Researcher: A glutamate on the ribonuclease P protein component from Gammaproteobacteria sits cradled in a loop of this antibody Fv.

The target sequence is MTSYTFTRELRLLTPAQFKSVFAKPIKASSAEITLLAIPNSEQHPRIGLTVAKRFVKKAHQRNRIKRIIRDNFRLHQHELPPVDIVVLVRNGVVEMENAELHKLVEKLWRKLTRRYNG

The starting antibody is VH: DVKLVESGGGLVKLGGSLKLSCAASGFTFKDFYMSWVRQTPEKRLELVAVITGTGWFKYYPDTVKGRFTISRDNAQNTLYLQMSSLKSEDTALYYCAREKKNERGIFDYWGQGTTLTVSS VL: DVVMTQTPLSLPVSLGDQASISCRSSQSLVSSSGNNSLHWYLQKPGQSPKLLIYKASNRASGVPDRFSGSGSGTDFTLKISRVEAEDLGVYFCSQSLQVQVTFGGGTKLEIK

Folding the sequences together gives this model.
Amino acid sequence: MTSYTFTRELRLLTPAQFKSVFAKPIKASSAEITLLAIPNSEQHPRIGLTVAKRFVKKAHQRNRIKRIIRDNFRLHQHELPPVDIVVLVRNGVVEMENAELHKLVEKLWRKLTRRYNG
Amino acid sequence: DVKLVESGGGLVKLGGSLKLSCAASGFTFKDFYMSWVRQTPEKRLELVAVITGTGWFKYYPDTVKGRFTISRDNAQNTLYLQMSSLKSEDTALYYCAREKKNERGIFDYWGQGTTLTVSS
Amino acid sequence: DVVMTQTPLSLPVSLGDQASISCRSSQSLVSSSGNNSLHWYLQKPGQSPKLLIYKASNRASGVPDRFSGSGSGTDFTLKISRVEAEDLGVYFCSQSLQVQVTFGGGTKLEIK
């Protein structure tokens, strides 16, 4: 039985892990969201979420955006390459409906996955 | 009981094409990563291709990248390997292999294999 | 590419002997979560490979306890405490640290 739980192992936890992603990342982006990623030495992808207050002012919106991205990642974790992903958002993301945001994130996971196989 | 049955092997000329199939049964096929692994005449084992459950991610070593395509039909419980621009070094016994659940790169079931011979 | 080197290439034994097979990798196989991404397969004569040991020391389902795996980092060992006729064949180690899984060249366990 396949597990879709968002376990601690799926998270970027340390500043060093984040710093590694920013050095020379694979990039997949839209106007609203940028994914940065590097290959990792795990058996699965990992995700680090940042939703900056300067781009998303209201706390409930930051929490909504984080939840949607995290849930979408969790549900697709087994279709992704073994990469460490940092998610960056811009203010345009606030205006997106939940279903629209889910579709955008799914499109970006797939774009990232195509670009991984260099 | 898990069963993997490869078919489609044969004799092909240099530069030719061939498509392998693997019929899967005894498990929920869509939930498992699947791989092709080949065994050369020298008996060495080599990964050929990997595909995730719904096929978003596929991986190929450089030796076959651009020439081989892994695919799956989850409605028919079938794995495929489309091979083109075949070289003599592609001569091998090709196994369909299932990856252990939640353990990428660990092959817990293997088929009996189907033989590809590439001739000049 | 991670190179996997097995020794010996051939291991002649008598039934009931203890057997030991070595696998060395060109780089550490320890993941960032602390697991050793090293696995062992047995290919019996005329058969396809079967998983014996995964993550260095975990026996696959149905594998007798006379098989044990040990090691960490770059050096790994498979031991068979008392060799039986069904244990004969070629043993392969493999690594899955990288998405490009690679295998050792094999060790043939055979009767003297």

How do they meet?

Modeller: The structures and binding effects here are all computed, not measured, and may be mistaken. Numbering runs sequentially along each chain; H: and L: mark the antibody's heavy and light chains, and target residues have no prefix. The glutamate is Glu79, hydrogen-bonded by the CDR-H2 backbone from H:Gly53 to H:Trp56 and by the H:Thr52 and H:Thr54 side chains. CDR-H3 reaches the target's N-terminus, and the light chain meets the loop around Glu42.

Researcher: Is the first round, H:G53K with L:L97K, favourable or unfavourable for binding?

Modeller: Neither; it is predicted to be neutral, so the starting design stays. H:Lys53 keeps the backbone bond to Glu79 and adds a hydrogen bond to Thr2, without evident benefit. L:Lys97 rests against Ser41 as leucine does.

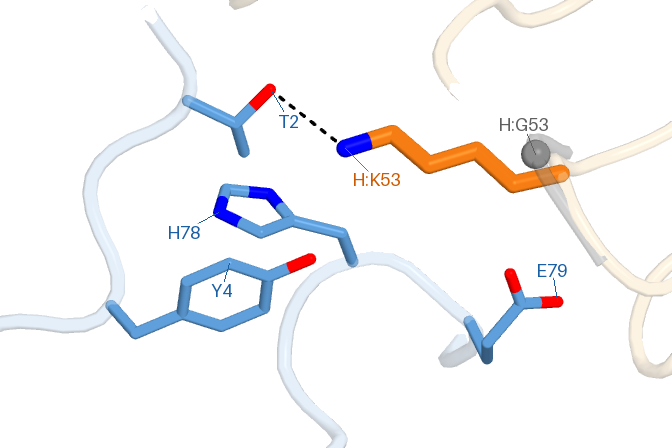
H:G53K beside Thr2 and Glu79, with the old side chain gray, the new one orange and target residues blue. Only one of the repeated predictions is pictured each time, with dashes for its possible hydrogen bonds; the text follows the consensus of the predictions, so the two can differ.

Researcher: Could H:T52I with H:N102D give a tighter hold?

Modeller: No, the predicted hold is far looser, and the pair is dropped. H:Thr52 hydrogen-bonds to Glu79, while H:Asn102 only grazes the N-terminus. The variant cannot be placed reliably, so its contacts are unknown, though isoleucine may crowd the glutamate.

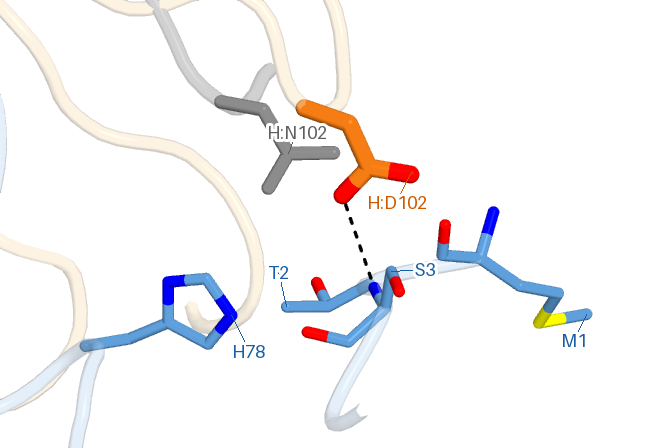
H:N102D near Met1, Thr2, Ser3 and His78.

Researcher: How does H:T54K with H:N102D change binding?

Modeller: It boosts predicted binding, and both mutations carry forward. H:Asp102 settles against Thr2 and Ser3 and bonds to the Ser3 backbone, a natural role for a carboxylate. H:Lys54 loses threonine's side-chain bond to Glu79 but keeps the backbone one, and its positive charge may suit that acidic neighbour. Either mutation could be responsible.

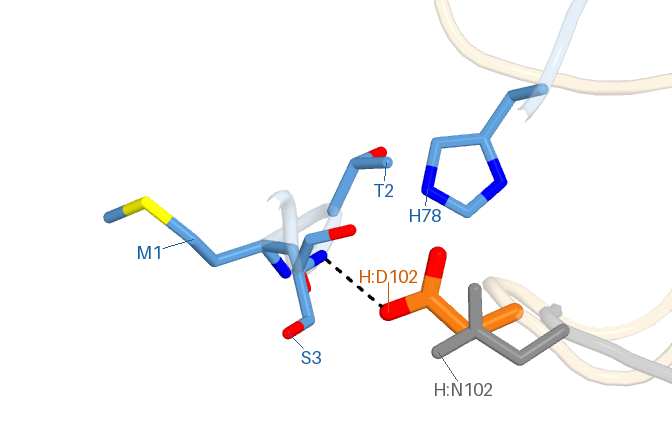
H:N102D alongside Thr2 and Ser3.

Researcher: Would H:W56I with L:S33E bind better or worse than the best design so far?

Modeller: Far worse, as modelled, so neither stays. H:Trp56 spreads across His76, Glu79, Leu80, Glu106 and Arg110; of these, the smaller isoleucine retains only Glu79 and Arg110. L:Glu33 largely loses serine's contact with Glu9. Lost surface and like-charge repulsion are both plausible causes.

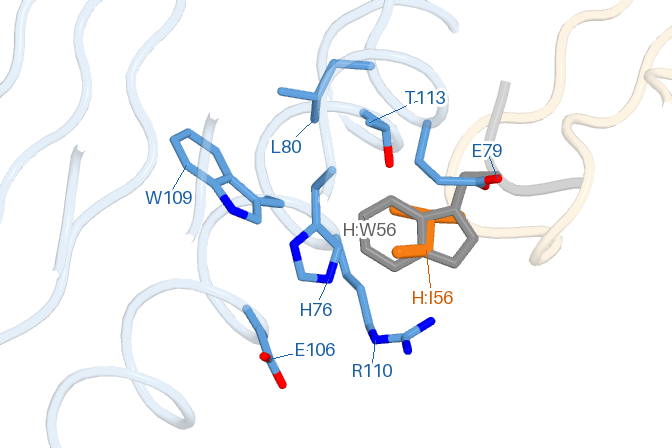
H:W56I among His76, Glu79, Leu80, Glu106 and Arg110.

Researcher: Is combining H:G55A, H:F57S and L:L97F favourable?

Modeller: It is predicted to be strongly unfavourable and is discarded. H:Ala55 loses glycine's backbone bond to Glu79. H:Ser57 bonds to the Glu79 backbone but gives up the ring's contacts with Pro81, Pro82 and Tyr116. L:Phe97 gains a backbone bond to Gln43, apparently too little to compensate.

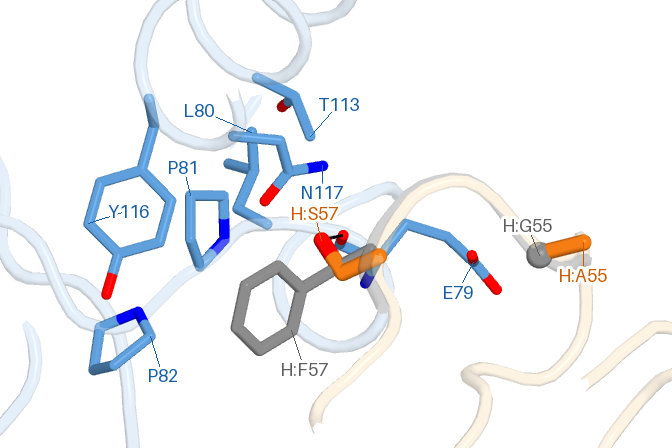
H:F57S and H:G55A with Glu79, Pro81, Pro82 and Tyr116.

Researcher: Could H:Y33N, H:R104K and L:S32L tighten the hold?

Modeller: No, the computed hold is looser, so they are left out. H:Tyr33 lies against His78 and bonds to its backbone, whereas asparagine makes no lasting contact. H:Arg104 bonds to the backbones of Gln43, Gln77 and Leu80, whereas lysine hardly engages. L:Leu32 still touches Glu42 but lacks serine's hydrogen bonds. Any of these losses could matter.

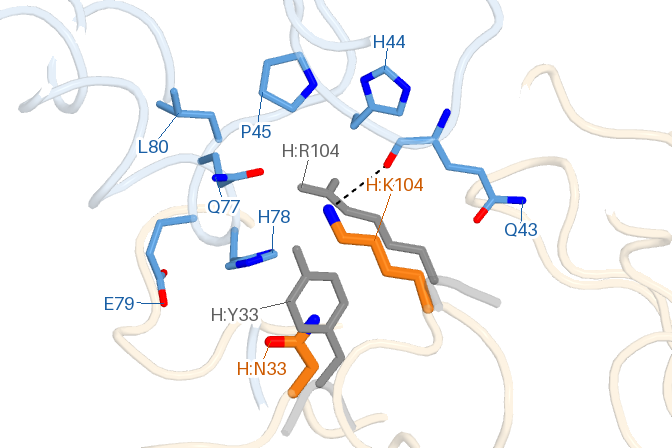
H:R104K and H:Y33N with Gln43, Gln77, His78 and Leu80.

Researcher: What do L:S31P and L:S96P do to binding?

Modeller: They leave predicted binding as it is and are not adopted. L:Pro31, like serine, only skims Glu42. L:Pro96 loses a backbone bond to Gln43, while L:Gln98 trades its bond to Gln43 for one to Asn40. This edge seems to tolerate some rearrangement.

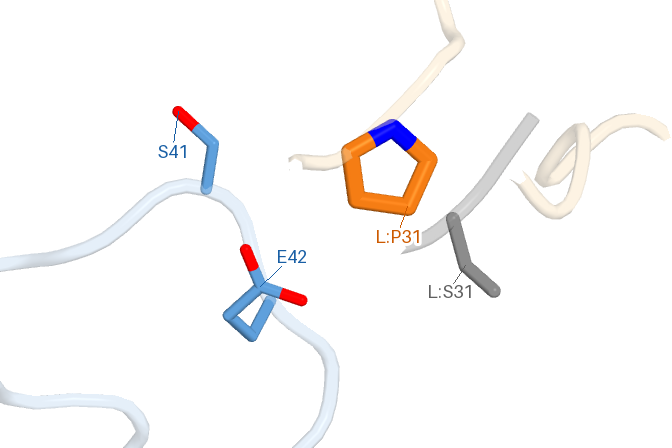
L:S31P beside Ser41 and Glu42.

Researcher: Would a variant with H:K101R, H:R104K and L:S31G bind better or worse?

Modeller: About the same in the predictions, so the best design so far stands. H:Arg101 stays against Met1 and Thr2 and adds a hydrogen bond to Thr2. H:Lys104 holds Gln43 but releases Gln77 and Leu80, and L:Gly31 gives up a marginal contact. Gains may offset losses, but H:Arg104 appears replaceable in this setting.

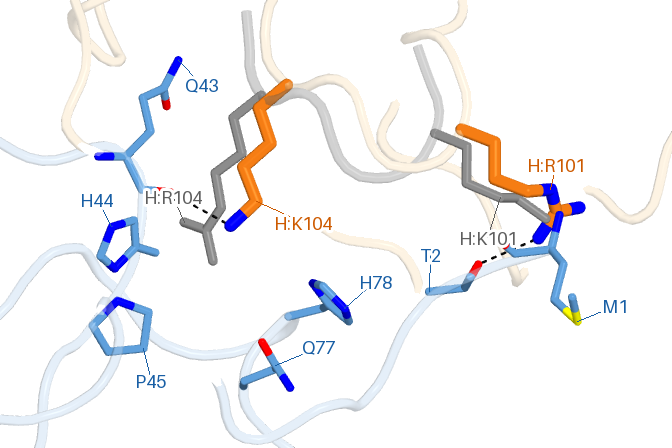
H:R104K and H:K101R with Met1, Thr2, Gln43 and Gln77.

Researcher: Are H:F57R, H:K101Q and H:D102G favourable together?

Modeller: They are very unfavourable for predicted binding, and none is kept. H:Arg57 touches Leu80, Pro81 and Thr113 but abandons Pro82 and Tyr116. H:Gly102 loses aspartate's grip on Thr2 and Ser3, although H:Gln101 adds bonds to the N-terminal backbone. H:Gly55 also loses its bond to Glu79, suggesting a disturbed cradle.

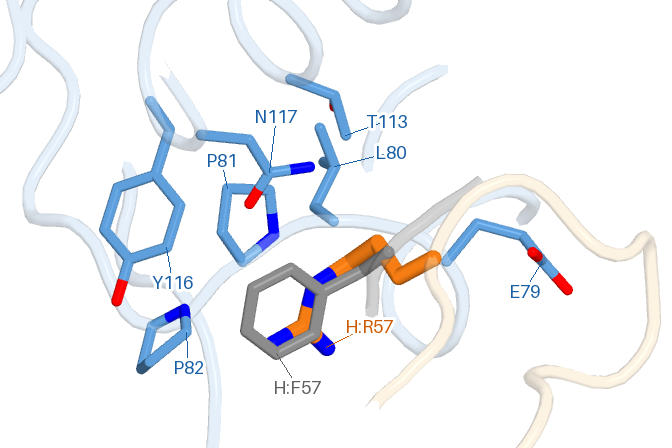
H:F57R among Leu80, Pro81, Pro82, Thr113 and Tyr116.

Researcher: Might H:Y33I, H:T52L and L:S33R give a tighter hold?

Modeller: No, a much looser hold is expected, and the set is rejected. H:Ile33 loses tyrosine's contact with His78. H:Leu52 touches Glu79 without threonine's hydrogen bond, and the backbone bonds from H:Gly55 and H:Trp56 disappear too, perhaps because its bulk displaces the glutamate. A new salt bridge from L:Arg33 to Glu9 does not rescue the combination.

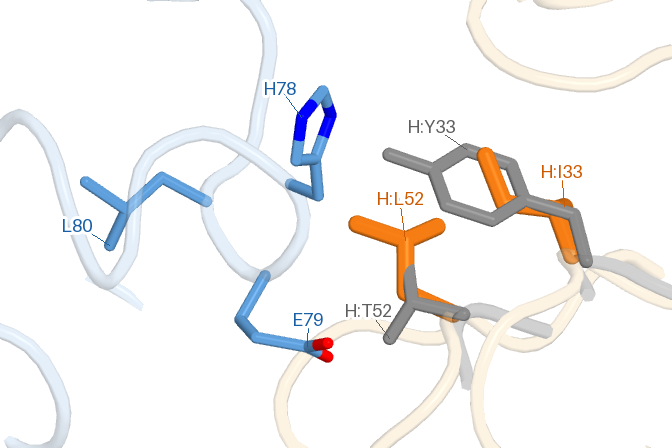
H:T52L and H:Y33I beside His78, Glu79 and Leu80.

Researcher: Briefly, how do H:G53L and L:S37Y affect binding?

Modeller: They strengthen modelled binding, and both join the best design so far. H:Leu53 leans against His78 while preserving the backbone bond to Glu79. L:Tyr37 reaches Gln43, where serine has no stable contact. Both plausibly fill unused space, and their contributions cannot be separated.

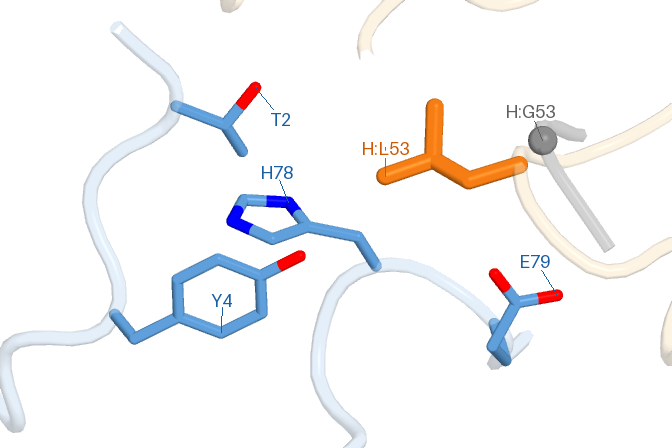
H:G53L with Thr2, Tyr4, His78 and Glu79.

Researcher: Would H:T52P with H:D102E bind better or worse than that design?

Modeller: Neither; the prediction is about the same, so the pair is set aside. H:Pro52 remains against Glu79 without threonine's hydrogen bond, which suggests compactness matters more here than the hydroxyl. H:Glu102 reaches Ser3 and His78, which aspartate only brushes in the current design, but H:Phe57 loses Tyr116.

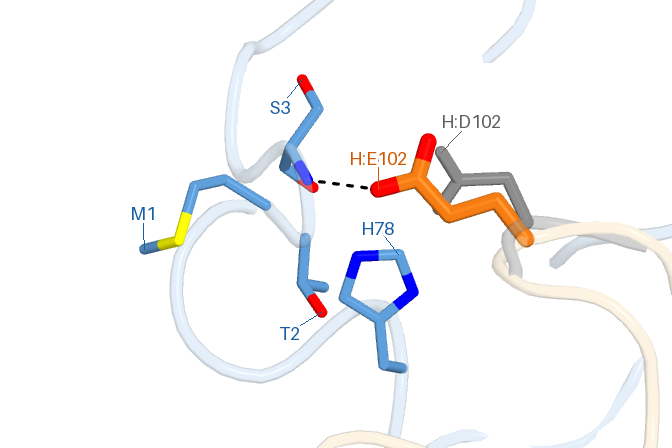
H:D102E near Ser3 and His78.

Researcher: Is H:F57L with H:K58Y favourable or unfavourable?

Modeller: Unfavourable, by the predictions, so neither carries forward. H:Leu57 keeps Pro81 but exchanges Tyr116 for Thr113, while H:Tyr58 preserves lysine's backbone bond to Asn117. Serine, arginine and leucine all lose Tyr116 when replacing H:Phe57, so the aromatic ring probably matters, although each comes with other mutations.

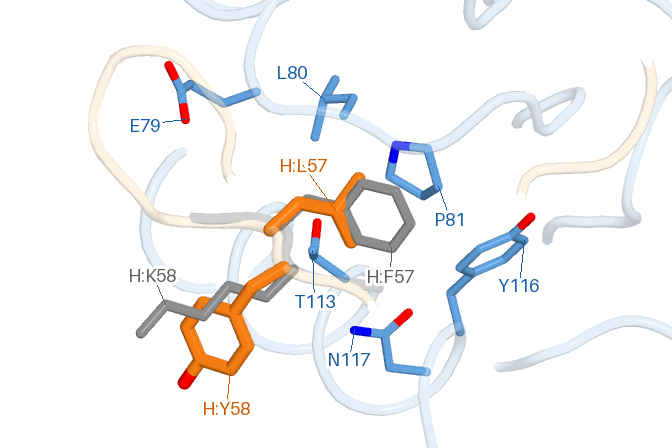
H:F57L and H:K58Y with Pro81, Thr113, Tyr116 and Asn117.

Researcher: Could H:T52S, L:S31N and L:V99P tighten the hold?

Modeller: Yes, the predicted hold is tighter, and all three are kept. H:Ser52 preserves the hydrogen bond to Glu79 with less bulk. L:Asn31 turns a glancing contact into close contact with Glu42 and a bond to its backbone. L:Pro99 meets Pro82 as valine does. Elsewhere, H:Asp102 regains Thr2 and Ser3. No single mutation can take the credit.

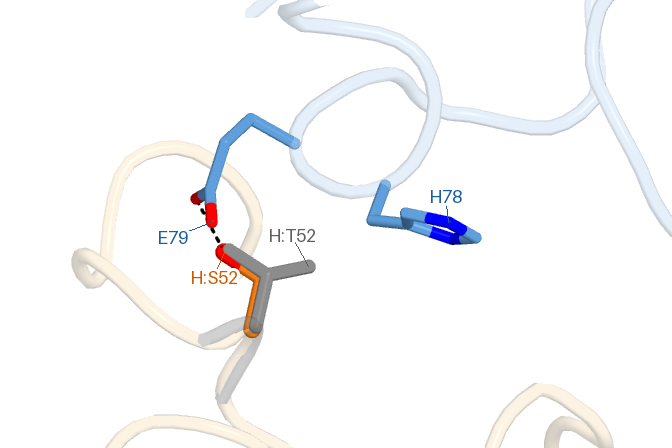
H:T52S beside His78 and Glu79.

Researcher: How does a round with H:G55N, L:N31L and L:S32H change binding?

Modeller: It sharply erodes predicted binding and is dropped. L:Leu31 cannot make asparagine's bond to the Glu42 backbone. L:His32 keeps a side-chain bond to Glu42 but loses the backbone one. H:Asn55 still bonds to Glu79, so its contacts explain little, though the turn may prefer glycine's flexibility.

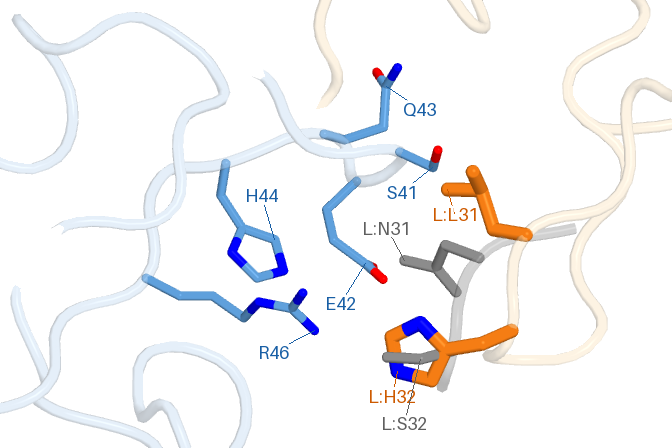
L:N31L and L:S32H with Ser41, Glu42 and Gln43.

Researcher: Which design is best overall?

Modeller: It carries H:T52S, H:G53L, H:T54K, H:N102D, L:S31N, L:S37Y and L:V99P. It is predicted to bind far better than the start, with a confidently modelled interface.

Its sequence is VH: DVKLVESGGGLVKLGGSLKLSCAASGFTFKDFYMSWVRQTPEKRLELVAVISLKGWFKYYPDTVKGRFTISRDNAQNTLYLQMSSLKSEDTALYYCAREKKDERGIFDYWGQGTTLTVSS VL: DVVMTQTPLSLPVSLGDQASISCRSSQSLVNSSGNNYLHWYLQKPGQSPKLLIYKASNRASGVPDRFSGSGSGTDFTLKISRVEAEDLGVYFCSQSLQPQVTFGGGTKLEIK

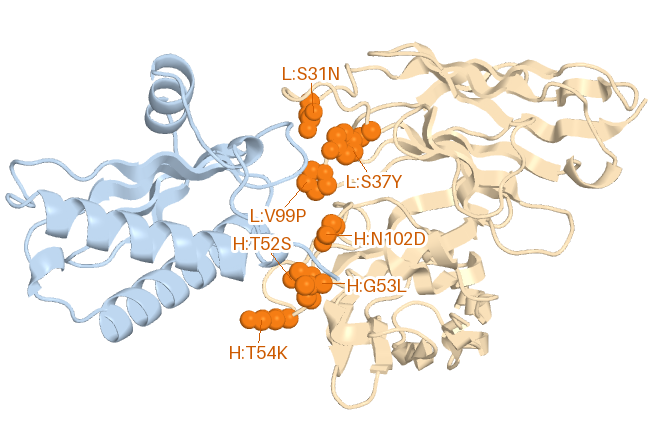
The final complex, with the target pale blue, the binder pale orange and side chains that differ from the start as orange spheres.

Researcher: What does this target want from a binder?

Modeller: The predictions favour a backbone cradle around Glu79, with a compact residue such as H:Ser52 and a flexible H:Gly55. Around it they favour broad nonpolar surfaces: H:Tyr33 and H:Leu53 against His78, H:Trp56 across His76 and Arg110, and H:Phe57 against Pro81 and Tyr116. Farther out, they favour hydrogen-bonding partners, namely H:Asp102 for the N-terminus, H:Arg104 for exposed backbone, and L:Asn31 and L:Ser32 for Glu42, with L:Tyr37 covering Gln43.

Because the mutations come in groups, the warnings are inferences. The predictions argue against bulky replacements for H:Ser52, replacing H:Gly55, removing the rings of H:Tyr33, H:Trp56 or H:Phe57, and swapping the polar partners of Glu42 for leucine.